User: An exposed phenylalanine sits on a strand of my target, an ATP-binding cassette domain-containing protein from Catenibacterium. An 81-residue minibinder is modelled across it.

Target: MIELKNITKHYDTKIIFDHFNLTIEKNELVAIVGNSGSGKSTLLNIMGLLEEIEEGEIIINHHSISNKKDALLLMRYDIGYMFQNNALIDDYTVKENLDIVLKYSKLNKKEKLNAVKQALTTVGLEGYENRKIYSLSGGEAQRIAFCKLLLKKPKIVLCDEPTGSLDETNTKMMMNLLLEYHHNGATVVIVTHDLDVAKLCERVIHI

Starting binder: MDDDFDDEDLEDIFEEAIEAINDYLRVAGKSRHARRLAKRALEFAEAALEAGDIEILATIVHFIKREQPRYREAEARRRRR

This is the structural model for those sequences.
């Protein structure tokens, strides 16, 4: 699903990766672990096409990704991102945030409303459509961010410390949601320093 | 917000992306890596604006806002040397 071939990456004078190779198979659930400064988030940014490389090749779905237009199409349709600081617009309502990912869907207006309702029910936030994001707890906001994945339906999910700001109870809820999404056919990559989160994954990569 | 997004919504989120990029560069602009990352973020934001892709714009805003604290942590480690 994702192939990194001979990746070289520098931060100024520091070498982060030197001819680094990694393959993530279709439908894998993978944790990436390592010390602060080891390049975990950089690796995820590279896989998500958000960060450039100095050398090497990025292959997604058997296609080498070499131009911005191809990268944008993958970002639109195939890749979903979950960051520790959620990607939500604070002044928008829950429904307004979720409608953003439905822009390119084939759903009519009634179908979009029903999809939003079903996604909210799945994450235990039924009835939240008209709440402003800034009025939500951190755990609630992160579950709304997960609703974006449910509606976008990406085949590749890239998570950078998706539970890093959550207490133990909310961490378990979020991980159960991610595990279920993976079991429904997605490739999921999780950068984390939490070994209990990493133990839930099928494969652990130490960097 | 209406069911359809308009050009004003796109421009508002694009301006937020530019502000986030500028804030990042105020902190990290001496780093060649940070300048290259900001340039790529700007290129994606401009392409997303042209394509009308509000979700990618929001992703860029979020991505850049995350990179600023990472830069500050890396600087703190360097100073302890």
């Amino acid at each position: 699903m994702i192939e990194l071939k001979n990746i070289t990456k520098h931060y100024d004078t520091k070498i982060i990766f030197d001819h680094f190779n990694l393959t993530i198979e279709k439908n894998e659930l993978v944790a990436i672990v390592g010390n602060s400064g080891s390049g975990k988030s950089t690796l995820l940014n590279i896989m998500g096409l958000l960060e450039e490389i100095e050398e090497g090749e990025i292959i997604i779905n058997h296609h080498s990704i070499s131009n911005k237009k191809d990268a944008l199409l993958l970002m639109r349709y195939d890749i979903g991102y979950m960051f520790q600081n959620n990607a939500l617009i604070d002044d928008y309502t829950v429904k307004e945030n979720l409608d953003i990912v439905l822009k390119y869907s084939k759903l009519n207006k009634k179908e979009k409303l029903n999809a939003v309702k079903q996604a909210l029910t799945t994450v235990g936030l039924e009835g939240y459509e008209n709440r402003k994001i800034y009025s939500l707890s951190g755990g609630e906001a992160q579950r709304i961010a997960f609703c974006k994945l449910l509606l976008k339906k990406p085949k590749i999910v890239l998570c950078d410390e998706p539970t890093g700001s959550l207490d133990e109870t909310n961490t378990k809820m979020m991980m159960n949601l991610l595990l279920e999404y993976h079991h429904n056919g997605a490739t999921v990559v999780i950068v984390t320093h939490d070994l209990d989160v990493a133990k839930l994954c099928e494969r652990v990569i130490h960097i | 917000m209406d069911d359809d997004f308009d050009d004003e919504d796109l421009e508002d989120i694009f301006e937020e992306a530019i502000e986030a990029i500028n804030d990042y560069l105020r902190v990290a602009g001496k780093s060649r890596h940070a300048r290259r990352l900001a340039k790529r973020a700007l290129e994606f934001a401009e392409a997303a604006l042209e394509a009308g892709d509000i979700e990618i714009l929001a992703t860029i805003v979020h991505f850049i806002k995350r990179e600023q604290p990472r830069y500050r942590e890396a600087e703190a480690r360097r100073r302890r040397r």

How are mutants compared?

Reply: Each is made from the running best, initially your starting binder, and its replacements are kept only if it scores above that design. All structures and binding changes here are computed predictions, not measurements.

User: What does A48L do in the binder's second helix?

Reply: It scores far below the running best. The alanine has no steady target contact, and with leucine the binder cannot be placed reliably. The larger side chain may not fit, though the contacts don't establish why.

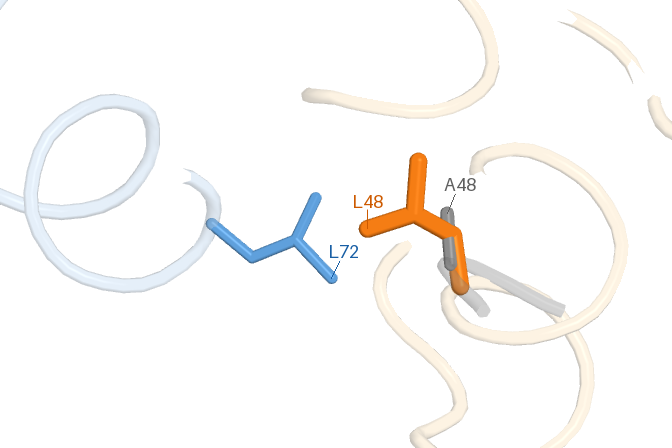
A48L near target L72, with the old side chain gray, the new one orange and target residues blue. The close-ups each come from a single predicted structure, whose polar contacts are dashed; the text goes by what most predictions agree on, which may be fewer bonds.

User: What about A47M in that helix, with D53E in the following loop?

Reply: The pair is predicted to be harmful. Methionine keeps alanine's contact with target K68 and adds K69, while glutamate preserves the salt bridge to target R76 and the contact with Y104. Binder F44 loses target L72, a possible cost that cannot be assigned to either replacement alone.

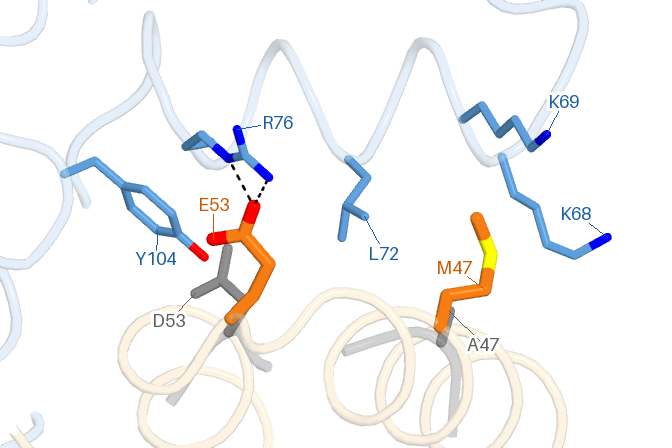
A47M and D53E with target K68, K69, R76 and Y104.

User: And F5W, in the opening loop?

Reply: It scores level with the running best. Both rings lie against target Y92 and I100, and tryptophan trades D99 for E96, so either aromatic seems to serve.

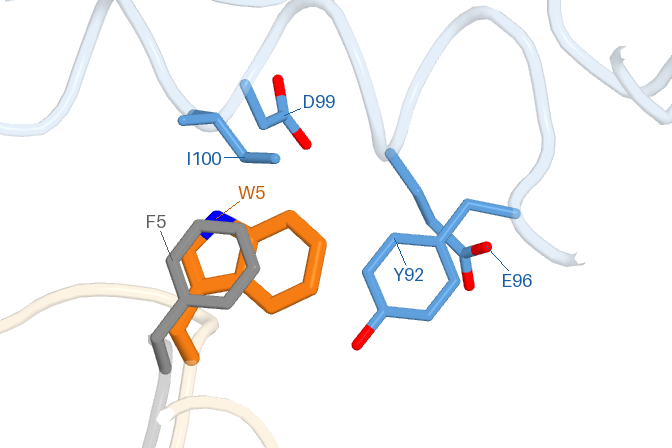
F5W beside target Y92, E96, D99 and I100.

User: How do R66I and R77S fare in the third helix?

Reply: Together they are predicted to be harmless, without gain. Isoleucine keeps target F83 and reaches N85, but gives up arginine's hydrogen bond to N45 and salt bridge to D160. Binder R70 takes over that bridge, perhaps compensating. Serine loses only glancing contacts with target S36 and G37.

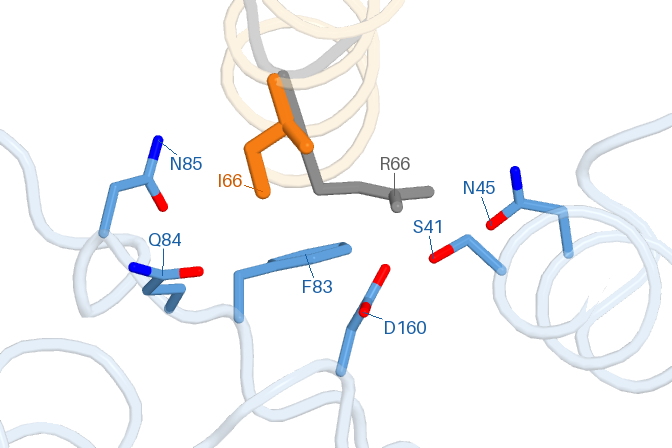
R66I among target N45, F83, N85 and D160.

User: What happens with L37Q in the second helix?

Reply: This mutant scores below the running best. Glutamine touches target E51 as leucine does, but binder R40 loses its salt bridge to target E52, and binder H62 loses target N86. Leucine may help position its neighbors.

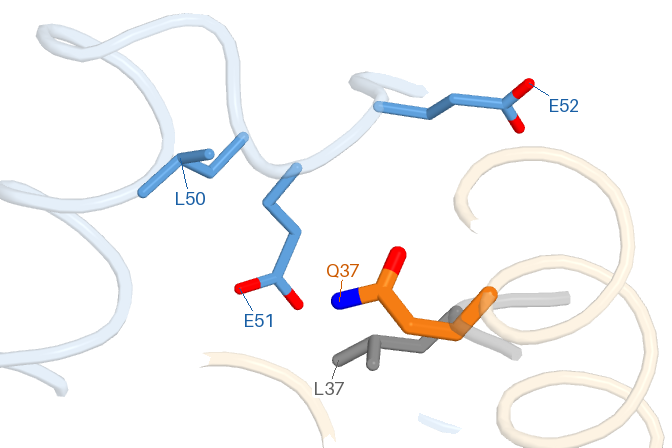
L37Q near target L50, E51 and E52.

User: And E55R, early in the third helix?

Reply: It is predicted to be very harmful. Glutamate rests against target I100 and V101 and pairs with K152, whereas arginine leaves no dependable binding arrangement. A positive charge facing that lysine probably causes repulsion.

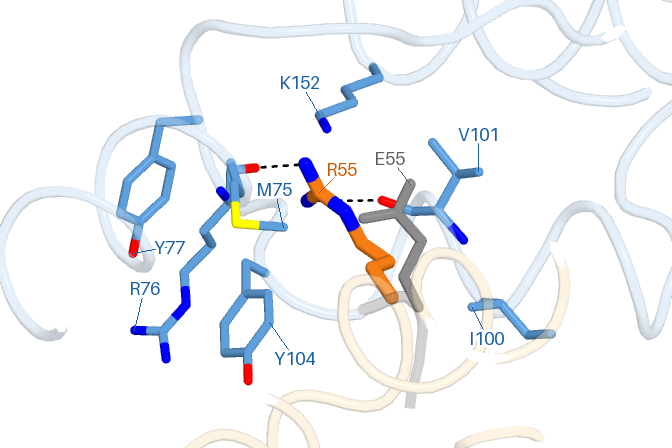
E55R with target I100, V101 and K152.

User: What does F44W change in the second helix?

Reply: It scores about the same as the running best. Both rings cover target K68, A71, L72 and M75. Tryptophan adds a hydrogen bond to the backbone of target L49, while binder A47 loses target K68, with no net benefit.

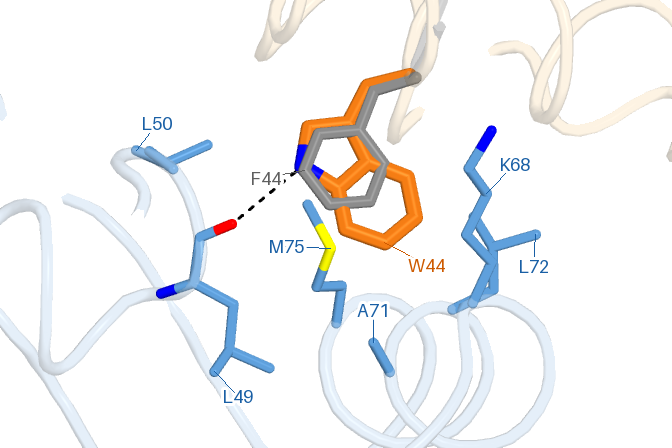
F44W among target L49, K68, A71, L72 and M75.

User: How about I56E in the third helix?

Reply: That scores far below the running best. Isoleucine nestles against target L72, M75 and R76, and the mutant yields no trustworthy complex. Burying a carboxylate in this largely greasy patch is probably costly, even with an arginine nearby.

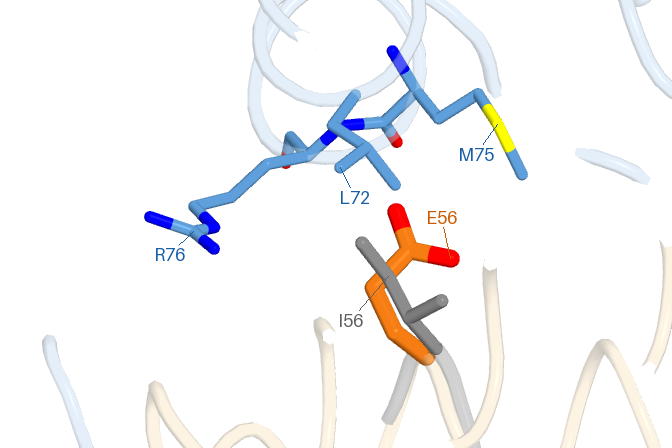
I56E beside target L72, M75 and R76.

User: And R40I with A51R, both in the second helix?

Reply: The combination is predicted to be harmful. Isoleucine still touches target E52 but loses the salt bridge to it, the E51 contact and the hydrogen bond to the L49 backbone. Binder A51 only grazes target R76 and Y104, whereas arginine reaches L72 and brings positive charge near R76. Either replacement could be responsible.

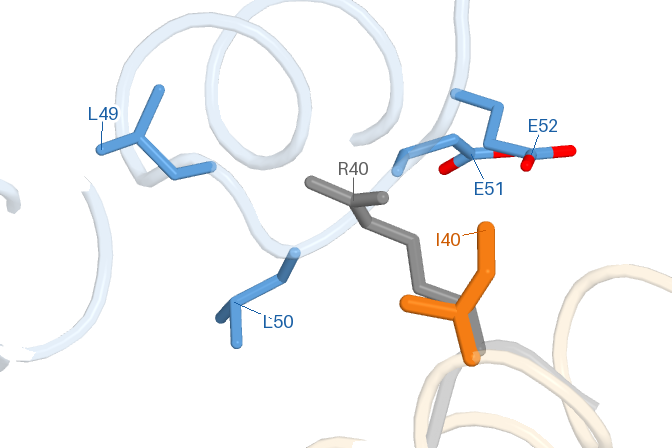
R40I with target L49, E51 and E52.

User: What about D3Q in the opening loop, with K65M in the third helix?

Reply: This mutant scores level with the running best. Glutamine exchanges a salt bridge to target K109 for contact with D99, so that bridge appears dispensable. Binder K65 only brushes target N85, and methionine finds no lasting partner.

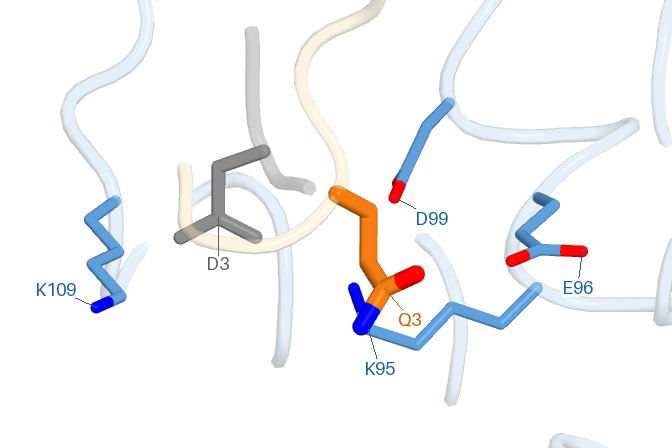
D3Q near target D99 and K109.

User: How do I54V and E55Q do at the start of the third helix?

Reply: They score below the running best. Valine retains isoleucine's contact with target I100. Glutamine still meets target I100 and K152, but loses V101 and the salt bridge. The missing charge is a plausible cause, consistent with E55R, although the smaller valine may contribute.

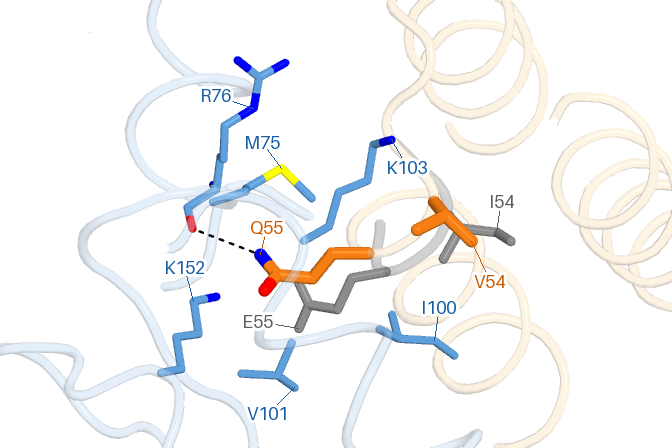
I54V and E55Q with target I100, V101 and K152.

User: And D53R, in the loop before that helix?

Reply: The replacement is predicted to be very harmful. Aspartate pairs with target R76 and touches Y104, but with arginine the binder's placement becomes uncertain. Attraction has probably turned into repulsion.

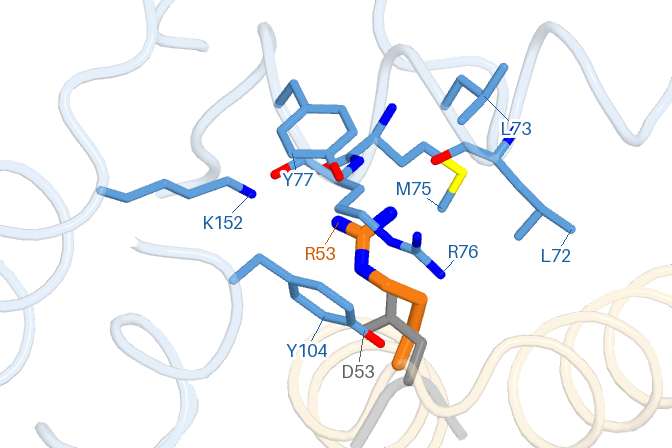
D53R, laid onto the earlier design's pose, near target R76 and Y104.

User: What does H33Y do early in the second helix?

Reply: It is predicted to be harmless, though no improvement. Tyrosine preserves the contact with target Y11 and the hydrogen bonds to D12 and E51, and also leans on E51. Binder R32 loses its backbone bond to target D12, and binder A47 loses target K68. Either polar ring seems suitable.

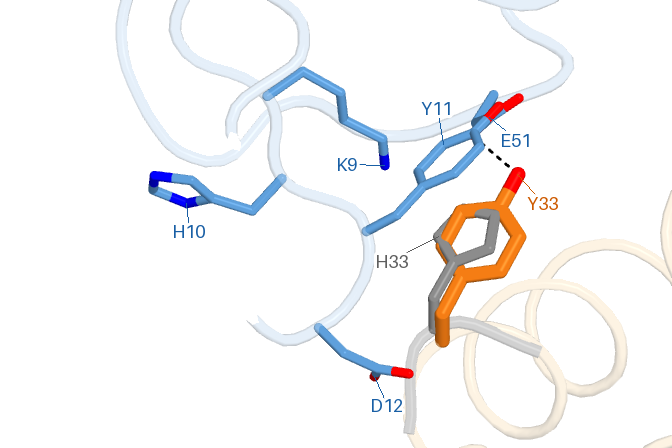
H33Y beside target Y11, D12 and E51.

User: And R40W, further along?

Reply: It scores on a par with the running best. Tryptophan gives up arginine's salt bridge and hydrogen bond, but still covers target E51 and E52 and adds K68. Binder E43 also pairs with that lysine. These gains may offset the losses, so a charge at position 40 looks optional.

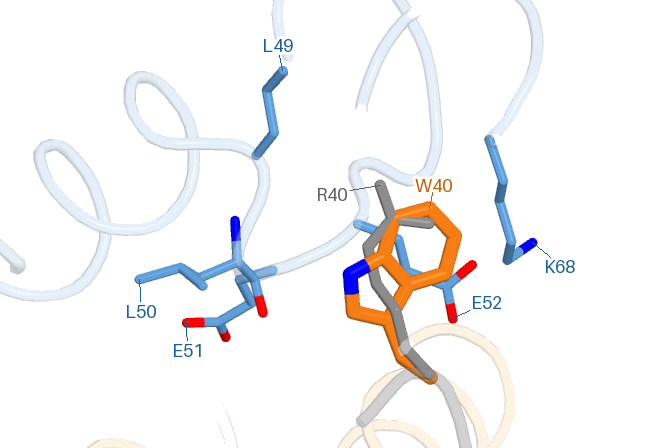
R40W with target E51, E52 and K68.

User: What about I56F with R66Y in the third helix?

Reply: The mutant scores below the running best. Phenylalanine keeps target L72 and M75 but loses R76. Tyrosine merely skims target N85, abandoning arginine's contacts with N45, F83 and D160. One or both rings may fit poorly.

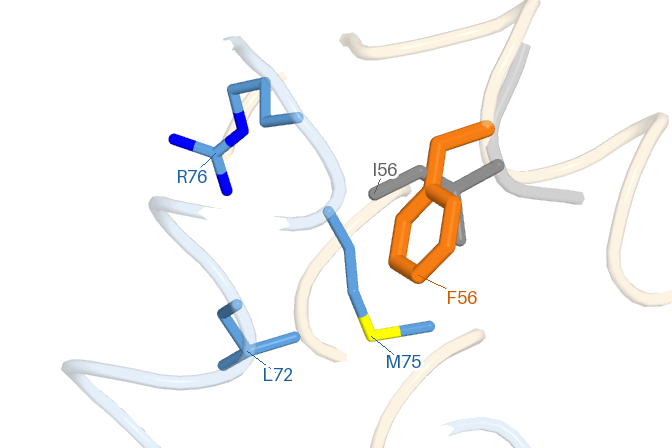
I56F against target L72, M75 and R76.

User: How does A58V fare in the same helix?

Reply: It scores above the running best and takes its place. Alanine has no steady partner, whereas valine reaches target A87 and I89, probably filling a small hydrophobic gap. Binder E55 also shifts its salt bridge from target K152 to K148.

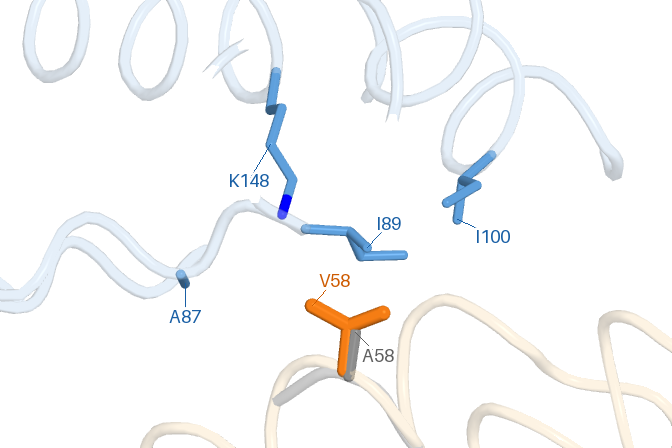
A58V near target A87, I89 and K148.

User: With V58 in place, what do H62A and R66M do in that helix?

Reply: The pair is predicted to be helpful, and both join the running best. Alanine loses histidine's hydrogen bond to the backbone of target L88, keeps A87 and its own backbone bond to N85, and gains F83. Methionine gives up arginine's links to target N45 and D160 and lies along F83, Q84 and N85. Binder E55 returns to target K152. Nonpolar side chains may suit the exposed phenylalanine better, but neither replacement can be credited alone.

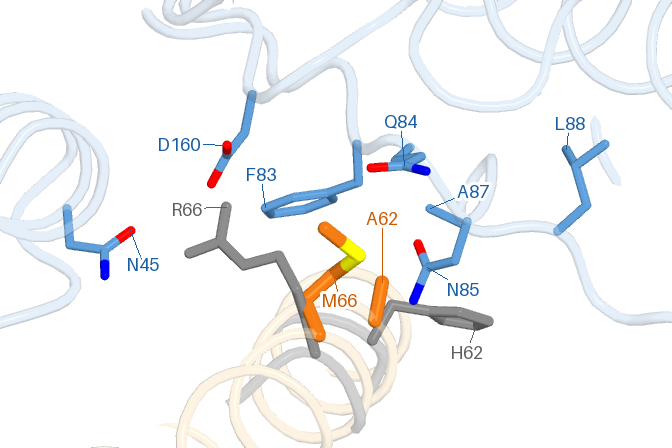
H62A and R66M around target F83, Q84, N85 and A87.

User: And I13V in the first helix?

Reply: It scores level with the running best, so isoleucine stays. The shorter valine scarcely reaches target I89, which suggests that isoleucine's fuller contact adds little.

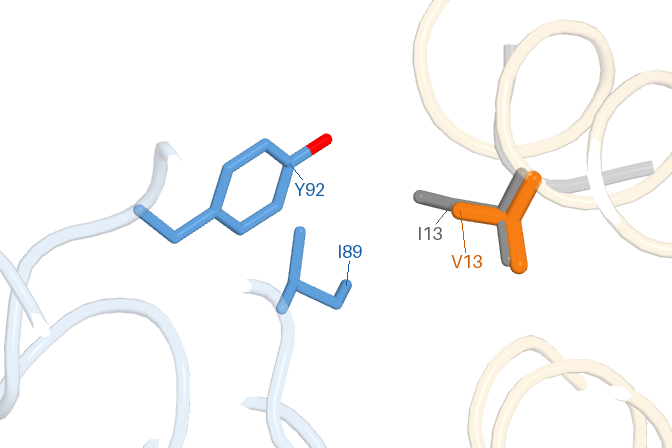
I13V beside target I89 and Y92.

User: Which design is best overall?

Reply: The one carrying A58V, H62A and R66M. It scores far above the start, with a confidently predicted interface.

Its sequence: MDDDFDDEDLEDIFEEAIEAINDYLRVAGKSRHARRLAKRALEFAEAALEAGDIEILVTIVAFIKMEQPRYREAEARRRRR

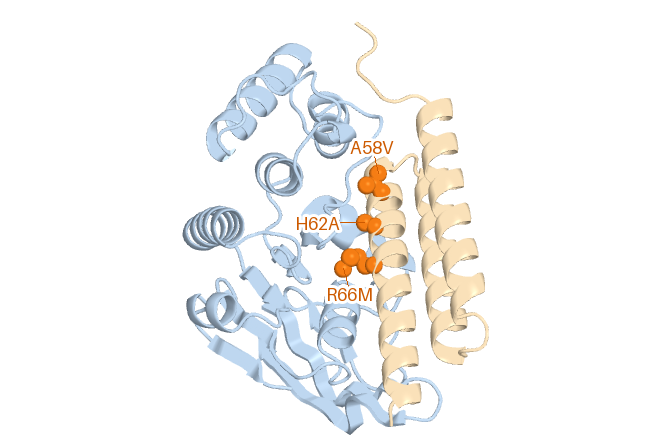
The final complex, with the target pale blue, the binder pale orange and the side chains from A58V, H62A and R66M as orange spheres.

User: What does this target want from a binder?

Reply: The predictions favor a largely nonpolar face on the third helix: valine at 58 against target I89, and a small A62 with a flexible M66 around target F83, which binder T59 and F63 also touch. The patch at target L72 and M75 suits an aromatic at binder position 44 and isoleucine at 56. Beside it, they favor acidic residues at binder positions 53 and 55, facing target R76 and K152.

Binder positions 5, 33, 40 and 44 accept the larger aromatics tried, without gain, so an extra contact need not mean stronger predicted binding. The predictions argue most strongly against positive charge at binder position 53 or 55, glutamate at 56 and leucine in place of the small A48, and they also prefer leucine to glutamine at 37.